Engineer: How does a binder cover a patch of nonpolar side chains while accommodating the acidic groups around it? That is the problem at this site on an alpha/beta hydrolase from Erysipelotrichaceae.

The target is: MAFIHVNGVDLYYEVHGMGSPLVMLHGNGEDHTTFDTLCAALQDRFQVYLFDTRGHGQSTPVREYHYSDMAQDMTEALFQLFEEPVNLLGFSDGGIIALFLAIWYPQLVRRMILCGANYYPGGIKEEGRREMREEYERSGNPLMTLMLEEPLLTQADLSRVQCPTCVLAGQYDIIEEAHTREMAACIPDSHLFILDHEDHTSYVAGNDMLAGLCDEFFEVRR

The starting minibinder, 65 residues long, is: MSLTEDDREDDEYVIAYLIRRGFDEDRARELVAEYREENPEPGVEIFVIIFKVYYRAFRSGRGPR

Predicted complex (target, then binder):
């Protein structure tokens, strides 16, 4: 267990295993434990970095949340920890943070896998946005307004992604399928997987379904 | 469409990968054969093959467990 001081906050992270660096970023309202099972499947071949993003798990809470601040946190963390571009796996909000890194700090990202990410709020199905609004009304949770108001990336922003990218979503995800297809179409070097019978979390949280993809995509014979 | 020598080599790699992940060899070969029957296009990148084969095994209860 460790803390890294970045951008005015302390981020908690864990490092597991040996090998090529692989950074995993969890979704909204989660923490690093989302990836415990996947990490266990990969740590004999990767040095896996599991972060708690600002306001999550053991990391510093703040009053307002913006994906740009979360991306800045990760920019500073990656600069402190690594001298080479790293592989990223980002789930939901974690995928949005990865997009920001790949767009604005491409020298930090070797390859990335995006799971259930969106590039603007309208990409989330209306039922999902309604549930987020209702949760905000009940609790005042600023992480709900984050998802309702951000990100505001454009198709032109997506076209700036330079790294090879896997774009994943479940068939029954909270992200509109057309939105996911649009993301993949805009990212120059992308591979799209719409996973039959999966929802937003079912192929990520608490399982190692993505282990084979990580093994082969992140350790591509080049 | 017929498979190339590279495709057959990739199939053996995928089978070996599955065995390393704890699959029985006969099951691994069956899963790859099923993939090829359903996806006859040659020249598919190996990480795509592995992901689709592993995913199918997981969802059909034919995983290494």
């Amino acid at each position: 267990m460790a803390f890294i001081h970045v951008n005015g906050v302390d981020l908690y992270y864990e490092v597991h295993g040996m090998g090529s660096p692989l950074v995993m970023l969890h979704g909204n309202g989660e923490d690093h434990t989302t990836f415990d099972t996947l990490c266990a499947a990969l740590q004999d071949r990767f040095q896996v970095y599991l972060f708690d993003t600002r306001g999550h798990g053991q990391s510093t809470p703040v009053r307002e949340y913006h994906y740009s601040d979360m991306a800045q946190d990760m920019t500073e963390a990656l600069f402190q920890l690594f001298e080479e571009p790293v592989n990223l796996l980002g789930f939901s909000d974690g995928g949005i943070i990865a997009l920001f890194l790949a767009i604005w700090y491409p020298q930090l990202v070797r390859r990335m896998i995006l799971c259930g990410a969106n590039y603007y709020p309208g990409g989330i199905k209306e039922e999902g946005r309604r549930e987020m609004r209702e949760e905000y009304e009940r609790s005042g949770n600023p992480l709900m307004t984050l998802m309702l108001e951000e990100p505001l990336l454009t198709q032109a922003d997506l076209s700036r992604v330079q790294c090879p990218t896997c774009v994943l979503a479940g068939q029954y995800d909270i992200i509109e399928e057309a939105h996911t297809r649009e993301m993949a179409a805009c990212i120059p070097d992308s591979h799209l997987f719409i996973l039959d019978h999966e929802d937003h979390t079912s192929y990520v949280a608490g399982n190692d379904m993505l282990a084979g993809l990580c093994d082969e995509f992140f350790e591509v014979r080049r | 469409m017929s498979l190339t020598e590279d495709d057959r080599e990739d199939d053996e790699y995928v089978i070996a990968y599955l065995i390393r992940r704890g699959f029985d060899e006969d099951r691994a070969r069956e899963l790859v054969a099923e993939y090829r029957e359903e996806n006859p296009e040659p020249g598919v990148e190996i990480f795509v093959i592995i992901f689709k084969v592993y995913y199918r095994a997981f969802r059909s209860g034919r995983g290494p467990r």

Analyst: Every structure and binding verdict here comes from computation, not experiment. The binder's third helix lies across target residues including F193, M209 and L213, while its first helix meets D215 and E216. Numbers above 65 always belong to the target. Each mutant is compared with the parent, the best design so far.

Engineer: Binder I50, in helix 3, rests against G212 and E216. I claim I50V binds better. Agree or disagree?

Analyst: Agree, it is predicted to bind better, and it becomes the parent. Valine touches the same residues, so the contacts don't explain the gain.

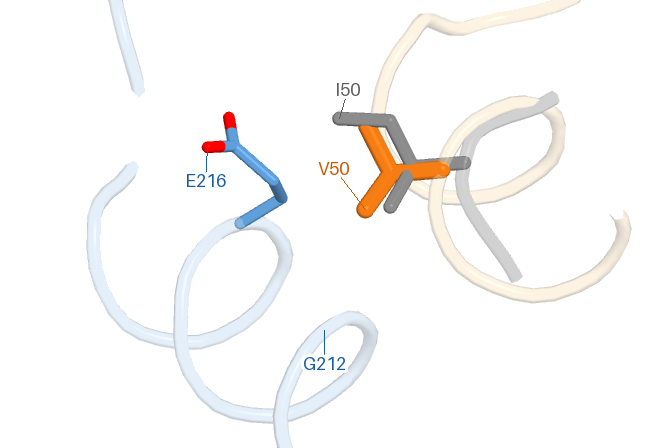
I50V beside target G212 and E216, with the old side chain gray, the new one orange and target residues blue. Throughout, dashed lines are the polar contacts of just the one model drawn; the description keeps to bonds found in a majority of the models.

Engineer: On the binder, R20 in helix 1 sits near the target's like-charged R45, loop residue E45 grazes H191, and Y54 in helix 3 touches M209. Does R20Q+E45I+Y54F make a better or a worse binder?

Analyst: A far worse one, by prediction. No reliable bound arrangement emerges, and no single swap can be blamed.

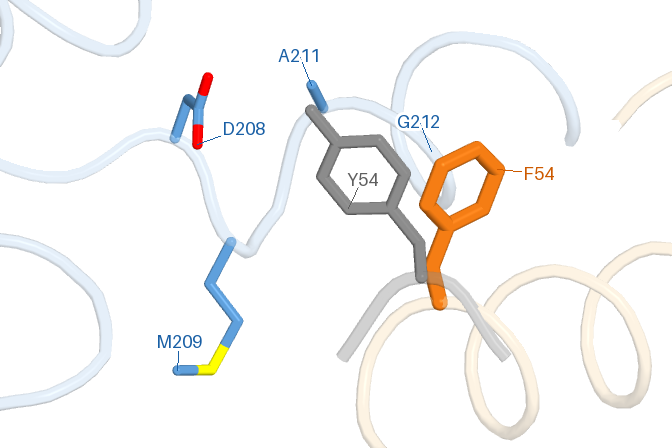
Y54F near target D208, M209, A211 and G212.

Engineer: Binder Y17, in helix 1, lies against G212 and hydrogen-bonds to D215. What happens to affinity with Y17F?

Analyst: Predicted affinity falls. The ring now meets E216, and binder R21, V50 and Y54 also lose contacts. Phenylalanine has no hydroxyl to offer D215, which suggests that bond helps seat the binder.

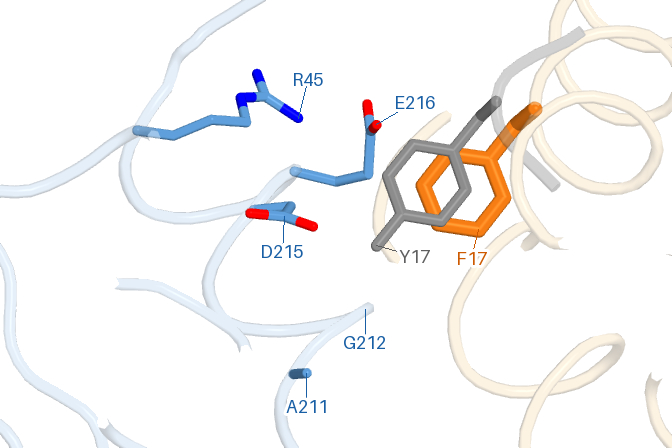
Y17F with target R45, G212, D215 and E216.

Engineer: Binder F47, in helix 3, nestles among H191, L213, E216 and F217. Rate F47I for binding.

Analyst: Harmful, the prediction says. Isoleucine keeps those neighbours and binder E45 gains a hydrogen bond to H191, but binder R21 loses its links to target D215 and the backbone of target A41. A side chain branched so near the backbone may fit differently and shift the binder.

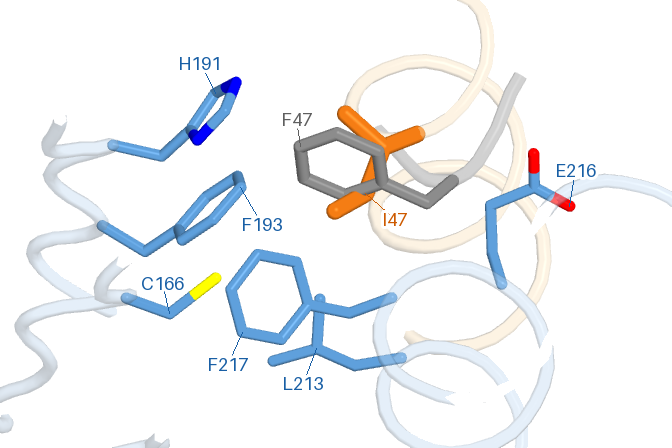
F47I among target H191, L213, E216 and F217.

Engineer: Binder E45 brushes H191, V50 meets G212 and E216, and Y54 touches M209. Is E45G+V50A+Y54Q a gain-of-binding mutant?

Analyst: No, it loses a great deal of predicted binding and has no dependable placement. Stripping nonpolar surface from helix 3 may contribute, though the swaps can't be separated.

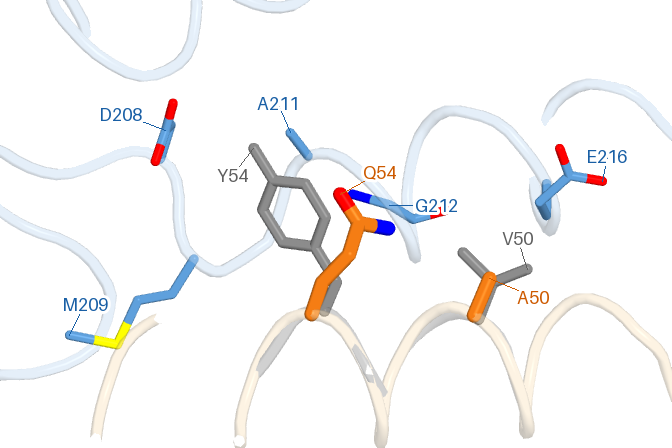
Y54Q and V50A, laid onto the parent's pose, near target M209, G212 and E216.

Engineer: Binder Y17 bonds to D215, E45 skims H191, and R59 in helix 3 forms a salt bridge with E198. Suppose I say Y17W+E45R+R59A beats the parent. Do you agree?

Analyst: I disagree; modelled binding is worse. Tryptophan stays against G212 but bonds to E216, the new arginine hardly reaches H191, and alanine makes no lasting contact. Losing the D215 bond or the E198 bridge could each matter.

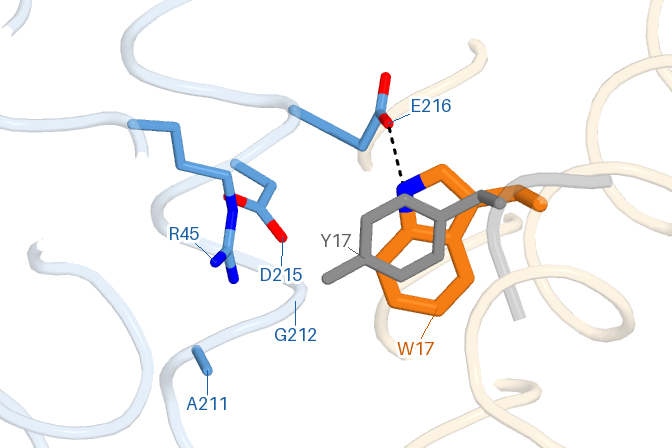
Y17W with target R45, G212, D215 and E216.

Engineer: Back to binder F47, surrounded by H191, L213, E216 and F217. Is the binder better or worse with F47K?

Analyst: Far worse in the prediction, with no trustworthy bound structure. Burying a charge beside leucine and phenylalanine is probably costly, even with E216 nearby.

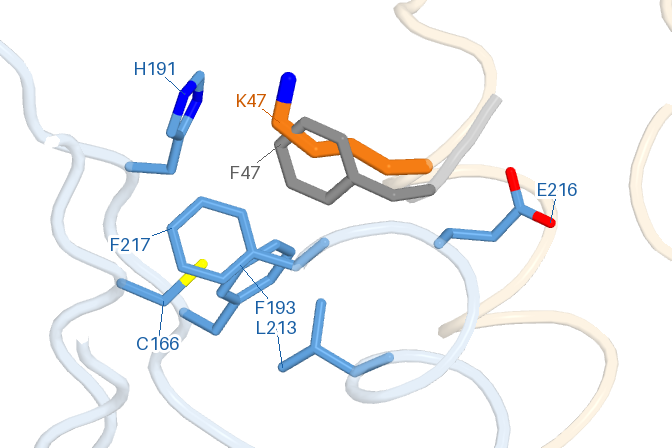
F47K among target H191, L213, E216 and F217.

Engineer: Binder F58, in helix 3, leans on M209. What does F58K do to affinity?

Analyst: Computed affinity rises, and this mutant becomes the parent. Lysine forms a salt bridge with D208, although binder F51, Y54 and Y55 give up some contacts. The charge pairing may help, as may removing a bulky ring.

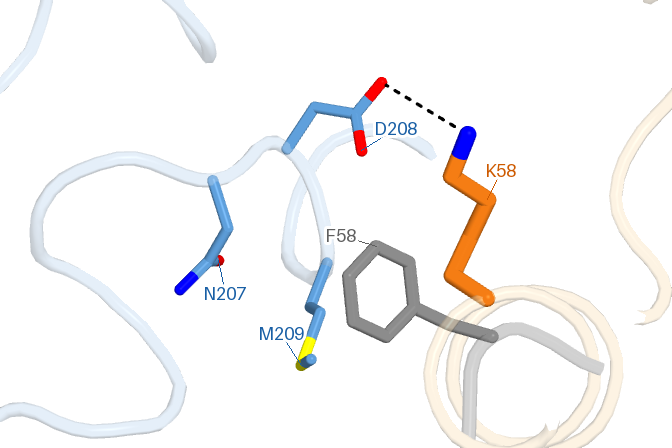
F58K beside target N207, D208 and M209.

Engineer: Binder Y55, also in helix 3, touches L195 and M209 and hydrogen-bonds to E198. How do you rate Y55F?

Analyst: Beneficial for predicted binding, so it carries forward. The hydrogen bond goes, but the ring keeps its neighbours and adds Y203 and L210. Broader nonpolar packing plausibly outweighs the lost bond.

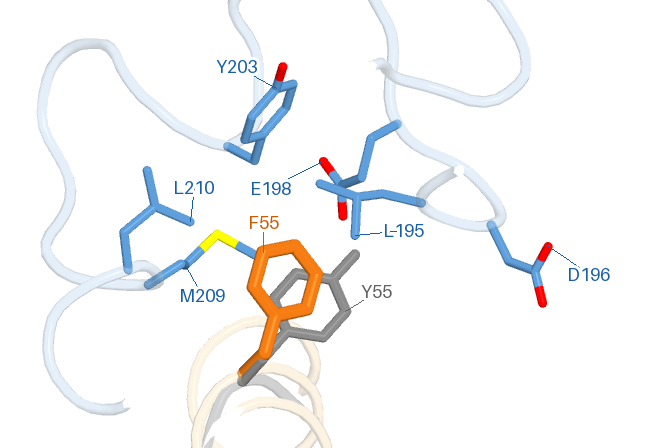
Y55F among target L195, E198, Y203, M209 and L210.

Engineer: Binder Y17 still lies against G212 and bonds to D215. Does Y17W alone count as a gain of binding?

Analyst: No, the predicted loss is large. Tryptophan again bonds to E216 in place of D215. Binder F51 and R59 gain contacts, while Y54 leaves A211 and F55 leaves L210. The larger ring probably cannot put its hydrogen-bond donor where tyrosine does.

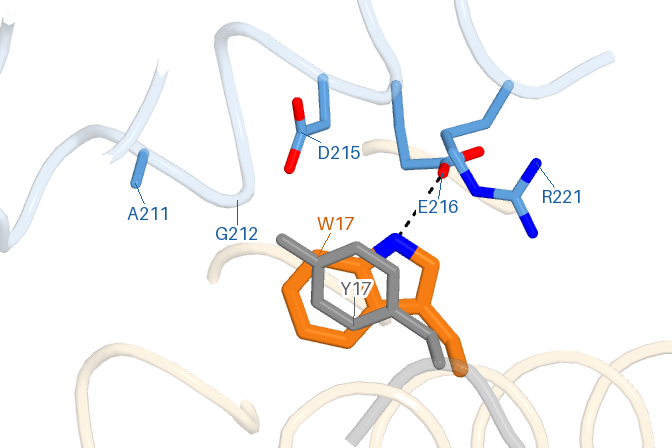
Y17W near target G212, D215, E216 and R221.

Engineer: Binder F55 contacts L195, E198, Y203, M209 and L210. My claim is that F55W binds better. Agree or disagree?

Analyst: Disagree; predicted binding is about equal, and the parent stays. Tryptophan reaches D196 and hydrogen-bonds to E198 but gives up Y203 and L210, changes that may roughly cancel.

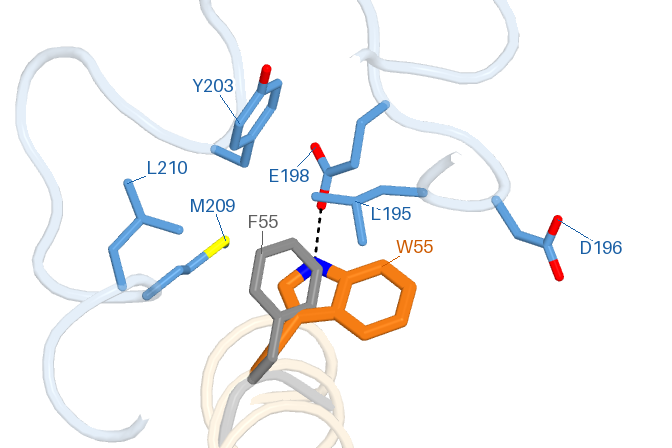
F55W among target L195, D196, E198, Y203, M209 and L210.

Engineer: Binder Y17 bonds to D215, and R21, on the same helix, pairs with that aspartate near target R45. Binder F47 touches H191, F193, L213, E216 and F217. Better or worse with Y17I+R21W+F47L?

Analyst: Much worse, as modelled, and it finds no convincing position on the target. Removing both partners of D215 is a plausible cause, but this mutant isolates none of its swaps.

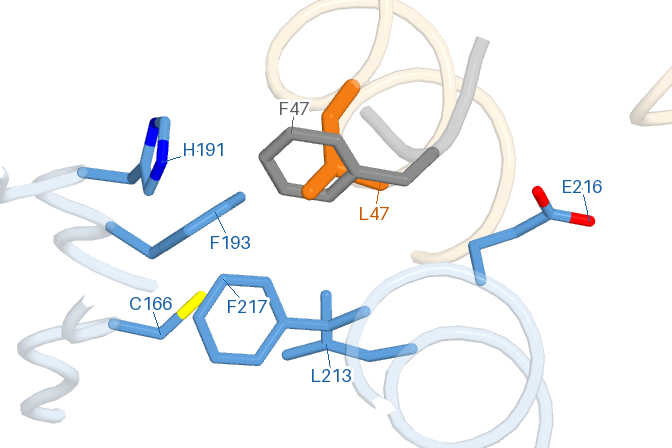
F47L among target H191, F193, L213, E216 and F217.

Engineer: How does affinity respond to Y17R, which replaces the binder tyrosine lying against G212 and D215?

Analyst: It is predicted to fall steeply. Arginine pairs with E216, while Y13 in the binder's first helix loses its hydrogen bond and packing there. Contacts around binder F47 shift too. Arginine may be displacing Y13 while leaving the role of Y17 unfilled.

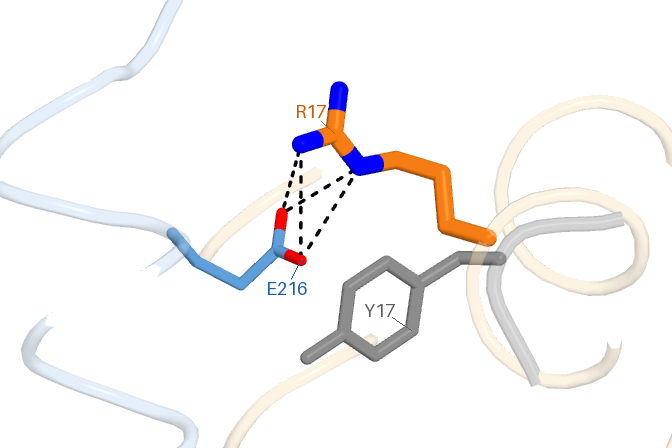
Y17R beside target E216, with the parent laid onto the new pose.

Engineer: Binder F47 sits among H191, F193, L213, E216 and F217. Its Y54 now meets A211 and G212, and K58 pairs with D208 and touches M209. Should F47L+Y54F+K58I be considered a gain of binding?

Analyst: Yes, it gains predicted binding and becomes the parent. Leucine keeps all those neighbours except F193, F54 keeps both, and isoleucine retains M209 without the salt bridge. Binder R21 gains a hydrogen bond to the R222 backbone and E45 settles against H191, while K52 and F55 lose some packing. A more nonpolar helix face may help, but no swap earns individual credit. F47L and Y54F each appear in far worse mutants too, so a poor combination needn't condemn its parts.

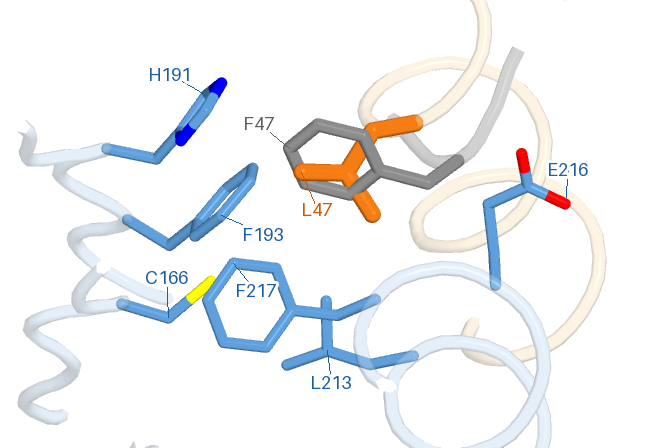
F47L with target C166, H191, F193, L213, E216 and F217.

Engineer: Binder V50 rests against G212 and E216. What is your rating of V50T?

Analyst: Harmful to computed binding, so valine stays. Threonine keeps E216 but loses G212, and binder Y13 and R21 lose their hydrogen bonds to R221 and R222, respectively. Threonine and valine are similar in shape, so the hydroxyl probably suits this close packing less well than a methyl group.

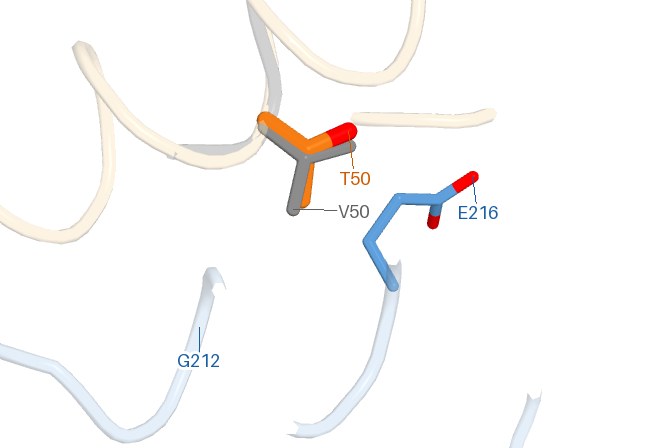
V50T beside target G212 and E216.

Engineer: Which design is best overall?

Analyst: The one carrying F47L+I50V+Y54F+Y55F+F58I, which is predicted to bind far better than the start, with a confidently modelled interface.

Its sequence is: MSLTEDDREDDEYVIAYLIRRGFDEDRARELVAEYREENPEPGVEILVIVFKVFFRAIRSGRGPR

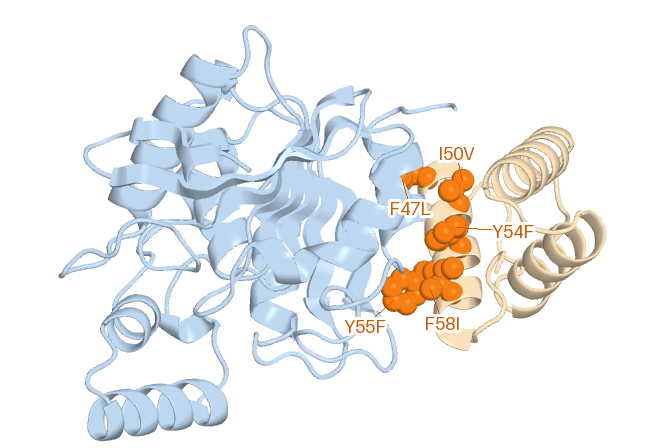
The final complex, with the target pale blue, the binder pale orange and side chains that differ from the start as orange spheres.

Engineer: So what does this target want from a binder?

Analyst: The predictions favor a nonpolar helix face with polar partners around it. On the binder, L47 sits by L213 and F217, the small V50 and aromatic F54 cover G212, and F55 and I58 share M209. Tryptophan does about as well at 55, and lysine is also accommodated at 58. Binder V48 and F51 cover F193, though no swap tests them.

Around that face, the predictions favor tyrosine at 17, bonded to D215. In the final model, binder Y13 bonds to E216 and R221, E45 to H191 and R21 to the R222 backbone, while R59 and R65 pair with E198 and D208. They disfavor phenylalanine, tryptophan or arginine at 17, lysine or isoleucine at 47, and threonine at 50. A nearby acid on the target is not reason enough to add a positive charge.